# Reshaping a nanobody interface against an HxlR-type protein

The target was an HTH hxlR-type domain-containing protein from the Bacteroidota/Chlorobiota group: MKEKKEISLEKPCSVGKAMGIIKGRWSFPIIRALMQETLRFKELERAVFSINTRMLVKELKELANEGLITRKAYATVPPTVEYSLTEKGRALRPVIAEIEKWSANFL

The starting binder was a 116-residue nanobody: QLQLVESGGGLVQAGGSLRLSCTASGSTSPNGWFRQGPGKEREFVAYIDSWDGSTYYADSVKGRFTISRDNAKNTLYLQMNSLKSEDTAVYYCAASKDESGESFVWGKGTRVTVSS

In silico complex, binder last:
Amino acid sequence: MKEKKEISLEKPCSVGKAMGIIKGRWSFPIIRALMQETLRFKELERAVFSINTRMLVKELKELANEGLITRKAYATVPPTVEYSLTEKGRALRPVIAEIEKWSANFL
Amino acid sequence: QLQLVESGGGLVQAGGSLRLSCTASGSTSPNGWFRQGPGKEREFVAYIDSWDGSTYYADSVKGRFTISRDNAKNTLYLQMNSLKSEDTAVYYCAASKDESGESFVWGKGTRVTVSS
Repeated sequence: MKEKKEISLEKPCSVGKAMGIIKGRWSFPIIRALMQETLRFKELERAVFSINTRMLVKELKELANEGLITRKAYATVPPTVEYSLTEKGRALRPVIAEIEKWSANFL
Repeated sequence: QLQLVESGGGLVQAGGSLRLSCTASGSTSPNGWFRQGPGKEREFVAYIDSWDGSTYYADSVKGRFTISRDNAKNTLYLQMNSLKSEDTAVYYCAASKDESGESFVWGKGTRVTVSS
């Protein structure tokens, strides 16, 4: 008597969970740019291909909400705002490296 | 076009209080106060982060000044308590030109004079 396989719809797999967090078109390109150094908004806008101001604001807010980046203001005239990776964000370095390797081989 | 109008400056005795206001006529909110004292360079006073509302203060004003914002009125405030002669300056508000939170414009300023 064959056991009937029940499909669970309650929890996404671990890949699905990760994709739910890192879901913006520019999420990985932004994280990759911040792997090199802490950047200001306009530096990020220049470093990330084809992003515009409105989309960069949206993506940065989402990444901050997920704990992948931090935003820090400095007491300059005018104020300076910088973006950096958190420990959680930096932990994506091997993932980005494998995406780049795959892209180089197949795209 | 973005325009900033400061008000609330004046002459006040040391130890007194003033409340500055800054109203913006654009789509972006004002978020910073700066000042320029006699013979000095413009300096940072207070900043409120447009994303999460975190506040930042120059050490010289911490505990005495409070920045706040009314988004419905597109107005930034600076409550200044326990004023000192060193606080005598022209106070400027600042706002971002766009959604980036960078590329600031300045208001025309409002004068605060603290007498002893």

At the site, binder F34, R42, F44, F104 and W106 gathered around the largely nonpolar target loop from A75 to P79. Binder Y47 and Y56 rested on target A73, binder D49 paired with target R71, and binder W51 lay against target L60, K61, R71 and Y83. From the nanobody's third variable loop, S100 and E102 reached target F41.

Every structure and outcome here reflects a computational model's picture of the interface, and none was measured at the bench. Numbering runs sequentially along each chain, without an antibody scheme. Each step made swaps in the parent, the best binder so far.

## Step 1: K97Y and E102D

The K97Y/E102D variant was predicted to engage the target less strongly than the parent, which was retained. Binder K97 had lacked a steady partner, while E102 had leaned on target F41 and K42 and hydrogen-bonded to the F41 backbone. The variant could not be placed reliably, so its contacts offered no explanation.

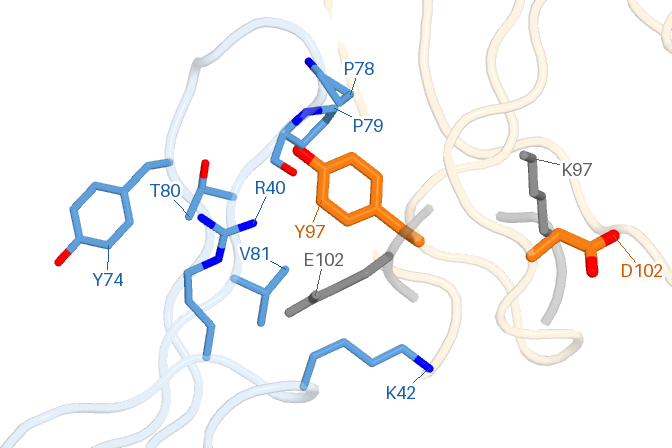
E102D and K97Y are overlaid on the parent's pose near target R40, K42 and P79, with old side chains gray, new ones orange and target residues blue. Here and below, any dashes link polar atoms that lie close in one sampled model; the text goes by what most predictions agree on, which may be fewer bonds.

## Step 2: E99D and S103Y

E99D with S103Y improved predicted affinity, and both swaps were kept. Binder position 99 remained at the fringe of the interface. Where S103 had only grazed target K42, tyrosine lay against target F41, K42 and E45 and hydrogen-bonded to E45. Its broad ring and far-reaching hydroxyl probably outweighed the loss of binder E102's bond to the target backbone.

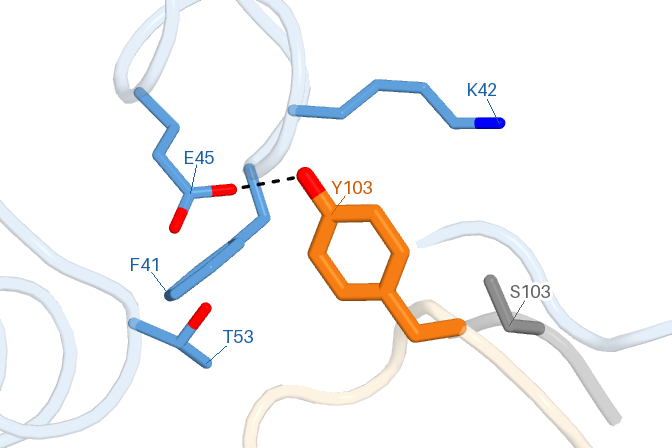
S103Y is shown with target F41, K42, E45 and T53.

## Step 3: Y47F, Y56F and S100V

With Y47F, Y56F and S100V, the complex was expected to form far less readily, so the parent stood. Both binder tyrosines had touched target A73, and S100 had touched target F41. Each swap removed a hydroxyl, but without a trustworthy pose the damage could not be traced.

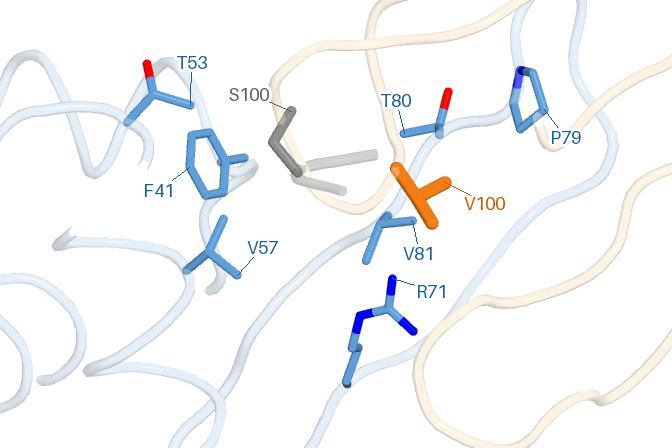
S100V is overlaid on the parent's pose near target F41, V57 and R71.

## Step 4: F104W

The F104W variant engaged the target more strongly in the prediction and became the parent. Tryptophan preserved the packing on target P78 and P79 and added a hydrogen bond to the P79 backbone. Aromatic rings stack well on proline, and indole offers an NH donor that phenylalanine lacks. This apparently repaid the contacts lost between binder F34 and target P78, and binder Y56 and target A73.

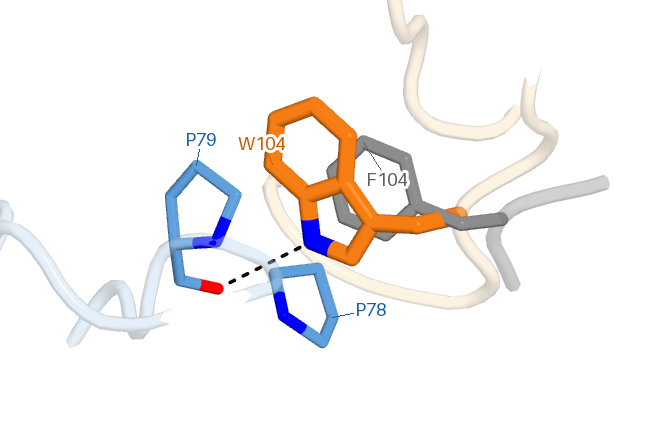
F104W is shown beside target P78 and P79.

## Step 5: S100T and E102R

S100T with E102R greatly weakened predicted affinity and was discarded. In the parent, S100's backbone had bonded to target Y83, and E102 had formed salt bridges with target R40 and K42. No reliable pose emerged. Arginine may have been repelled by those positive charges, although threonine's branch could also have interfered.

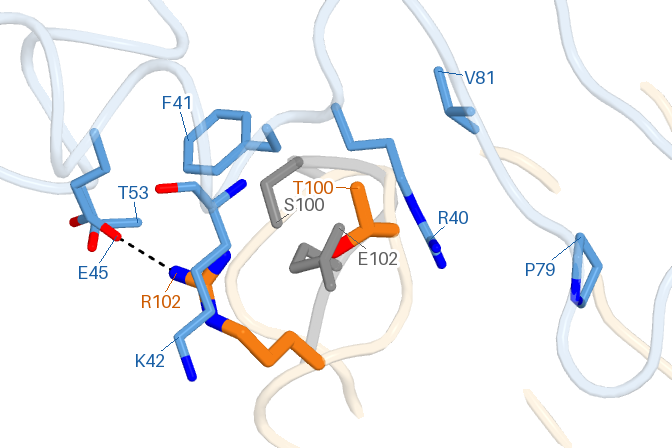
E102R and S100T are shown near target R40, F41 and K42.

## Step 6: D52N, D98Q and E102D

After D52N, D98Q and E102D, the complex was predicted to form more readily, and all were carried forward. Binder D102 kept the salt bridge to target R40, lost that to K42, and hydrogen-bonded to the target backbone at F41 and K42. The shorter acid may have fitted this backbone better. Binder N52 merely brushed target R71, Q98 gave up a salt bridge to target R54, and Y56 regained target A73. E102D had also appeared in the unfavorable step 1, so it could not take sole credit.

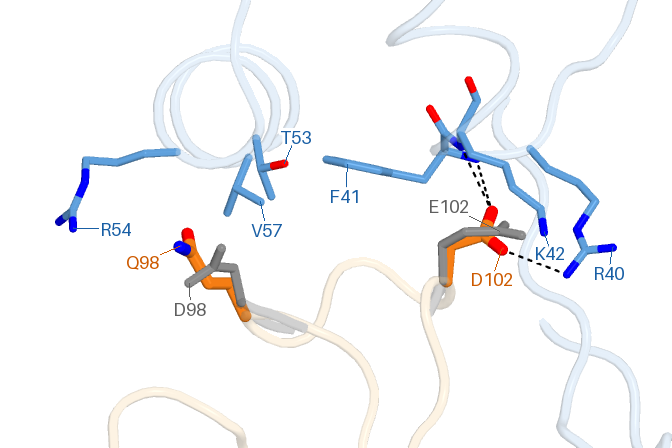
E102D and D98Q are shown with target R40, F41, K42 and R54.

## Step 7: S54N

The S54N variant was predicted to engage the target about as strongly as the parent, and was not adopted. Neither serine nor asparagine at this binder position held a lasting contact, which probably explained the indifference.

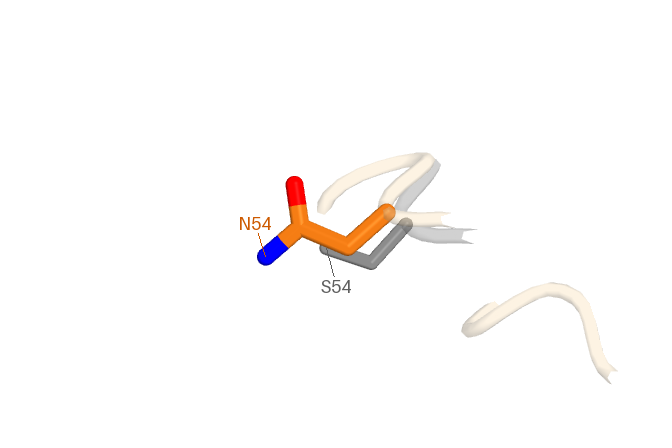
S54N is shown with no target residue near enough to draw.

## Step 8: G101Q and Y103N

G101Q with Y103N sharply lowered computed affinity, and neither was kept. Binder Q101 reached target V81, but N103 lost the ring's packing on target F41 and K42 and its bond to E45. Backbone hydrogen bonds from binder D99 to target R71 and binder S100 to target Y83 also vanished, suggesting that the loop had shifted.

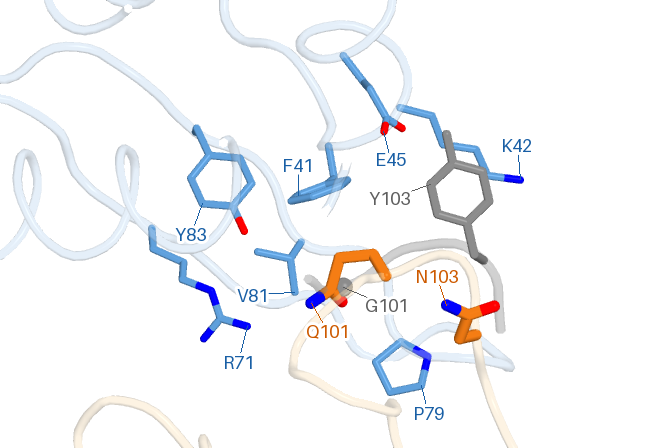
G101Q and Y103N are shown with target F41, K42, E45 and V81.

## Step 9: D102S and Y103L

With D102S and Y103L, the modelled complex formed far less readily, and the parent remained. Binder S102 still touched target F41 but lacked aspartate's salt bridge and bonds to the target backbone. L103 found no stable partner, suggesting that hydrophobic bulk alone was a poor substitute for tyrosine.

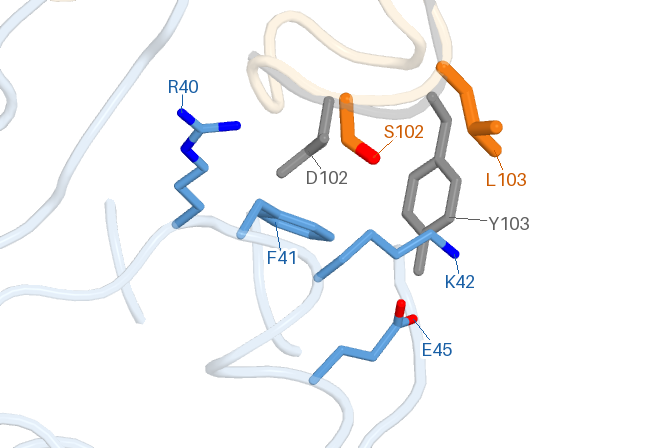
D102S and Y103L are shown with target R40, F41, K42 and E45.

## Step 10: Q98D, G101P and W104F

The Q98D/G101P/W104F variant was predicted to bind far less strongly and was set aside. Binder D98 and D99 gained salt bridges to target R54 and K61, respectively, and P101 met target F41 and V81. However, F104 could not hydrogen-bond to target P79, and D99's backbone released target R71. The added contacts seemingly could not offset these losses or proline's constraint on the loop.

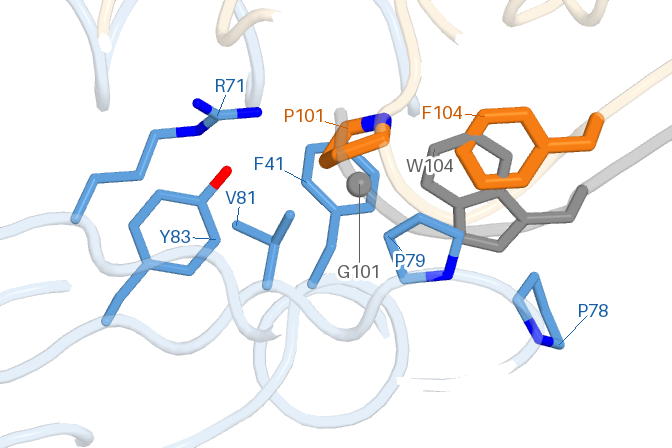
G101P and W104F are shown with target F41, P78, P79 and V81.

## Step 11: S100I and G101Y

S100I with G101Y cut predicted affinity severely, leaving the parent in place. Binder I100 still touched target F41 but lost the backbone bond to Y83, while Y101 spread over target P79, T80 and V81. Binder F34 and R42 left target V77, as though the added bulk had displaced the nanobody.

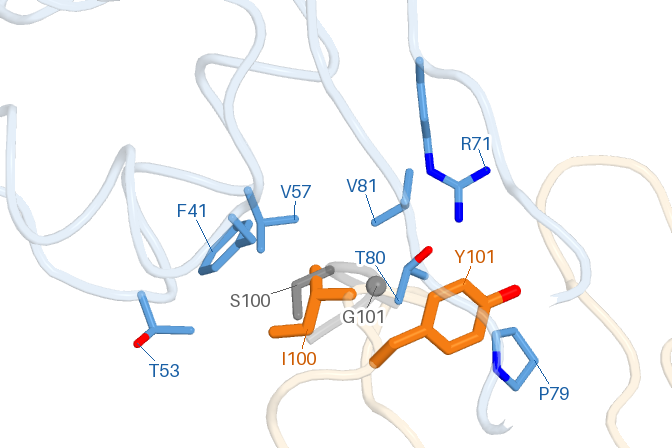
S100I and G101Y are shown with target F41, P79, T80 and V81.

## Step 12: W104I

After W104I, the complex was expected to form far less readily, so tryptophan stayed. The variant had no dependable pose. Isoleucine offers neither a flat ring for target P78 and P79 nor a side-chain donor for the P79 backbone, and probably failed for want of them.

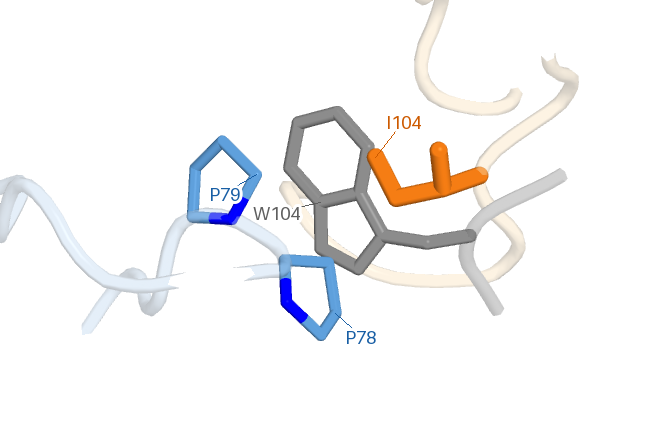
W104I is shown beside target P78 and P79.

## Step 13: K97Y and G101A

The K97Y/G101A variant engaged the target less strongly in the model and was dropped. Binder Y97 touched target T53, as lysine had, and A101 met target V81. The backbone bonds from binder D99 and S100 disappeared, as did W51's contact with target Y83. Even a methyl group at position 101 may have disturbed a loop shape that glycine allowed.

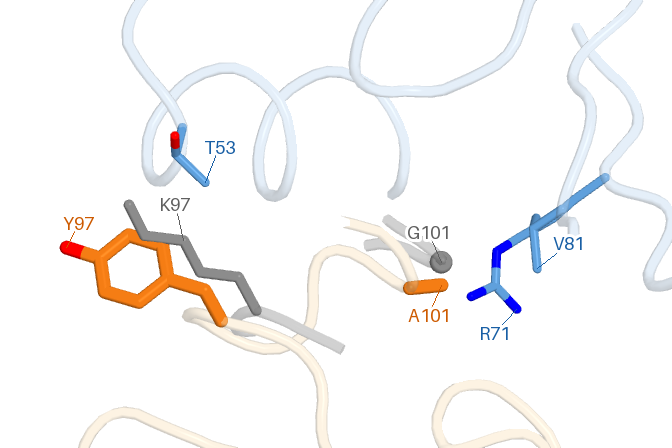
G101A and K97Y are shown with target T53, R71 and V81.

## Step 14: S100D and D102L

S100D with D102L greatly reduced predicted affinity and was rejected. The pose was too uncertain to interpret. Leucine could not have reproduced binder D102's polar bonds to target R40, F41 and K42, and a charge at binder position 100 may have suited the F41 ring poorly.

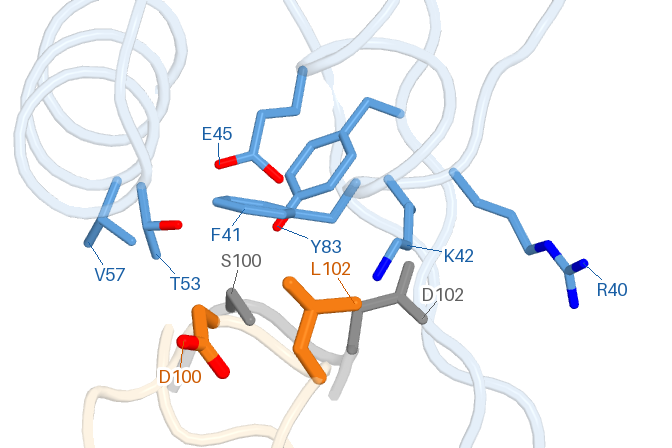
S100D and D102L are shown near target R40, F41, K42 and Y83.

## Step 15: G101A, D102G and Y103V

With G101A, D102G and Y103V, the complex was predicted to form much less readily, and the parent was unchanged. No convincing pose remained. The swaps removed both the acid and the ring that had held target F41 and K42, a plausible cause, while also altering the loop's flexibility.

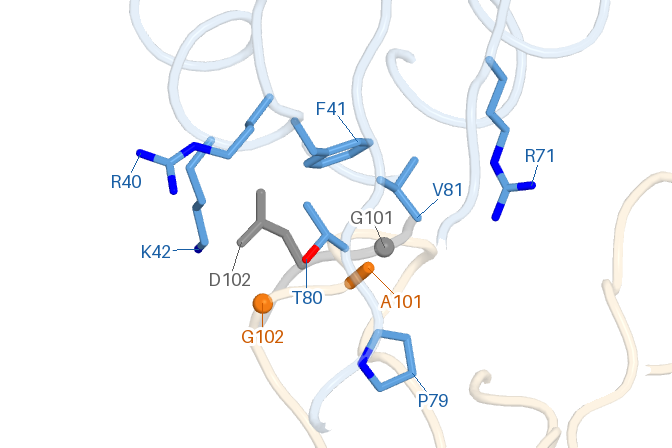
G101A and D102G are shown near target R40, F41, K42 and V81.

## Step 16: K97Y and S100N

The K97Y/S100N variant was predicted to engage the target more strongly and became the parent. Lysine had rested only on target T53, whereas tyrosine covered T53, R54 and V57 along that helix. Binder N100 preserved the contact with target F41 and the backbone bond to Y83. Binder Y47 and Q98 gained hydrogen bonds to target R71 and K61, respectively, although D102 lost its bridge to target R40. Given steps 1 and 13, any benefit of Y97 apparently depended on its neighbors.

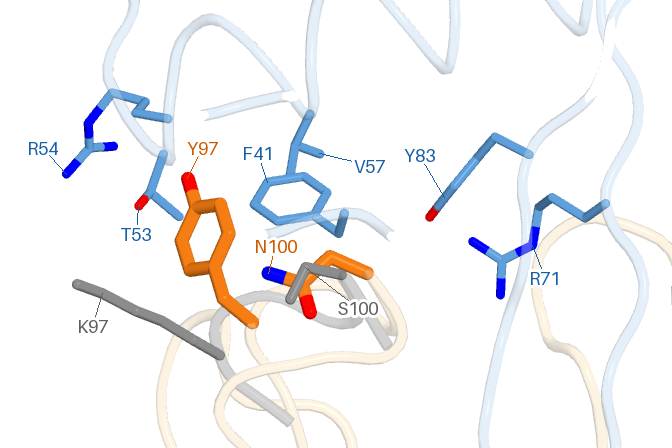
S100N and K97Y are shown with target F41, T53, R54, V57 and Y83.

## Step 17: Y97W and N100W

Y97W with N100W weakened computed affinity drastically, and both were discarded. The variant could not be positioned with confidence. Tryptophan may have been too large where binder N100 had met target F41 and Y83, though the larger ring beside the target helix could also have contributed.

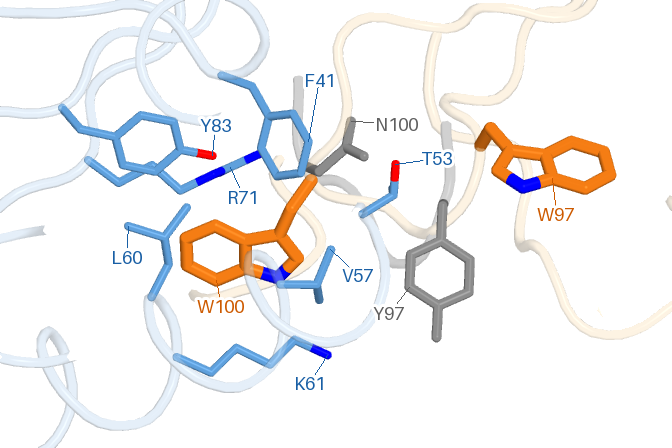
N100W and Y97W are shown near target F41, T53, V57 and Y83.

## The final design

The best design came from step 16 and was predicted to bind far better than the start. It carried D52N, K97Y, D98Q, E99D, S100N, E102D, S103Y and F104W.

Final sequence: QLQLVESGGGLVQAGGSLRLSCTASGSTSPNGWFRQGPGKEREFVAYIDSWNGSTYYADSVKGRFTISRDNAKNTLYLQMNSLKSEDTAVYYCAASYQDNGDYWVWGKGTRVTVSS

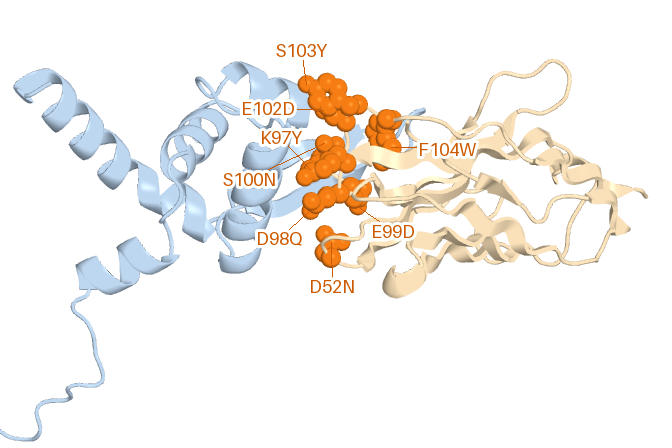
The final complex is shown with the target pale blue, the binder pale orange and the changed side chains as orange spheres.

## What this target wants from a binder

The predictions favored aromatic side chains that also hydrogen-bond: binder W104 on target P78 and P79, and binder Y103 across target F41, K42 and E45. Tryptophan's case was the clearest, because single swaps isolated it. The favored loop also placed a short acid, D102, against target F41 and K42, and, alongside N100, laid Y97 and Q98 on the helix around target V57. Binder D49 and D99 supplied negative charge for target R71, while the unchanged F34, Y47, W51 and W106 provided aromatic packing.

The predictions preferred glycine at binder position 101 and a small, neutral, polar residue at 100. They disfavored variants that replaced G101, put a beta-branched, bulky or acidic residue at 100, removed the acid at 102, or removed the ring at 103 or 104. Except at 104, these cautions came from combined swaps, so each position's share remained an inference.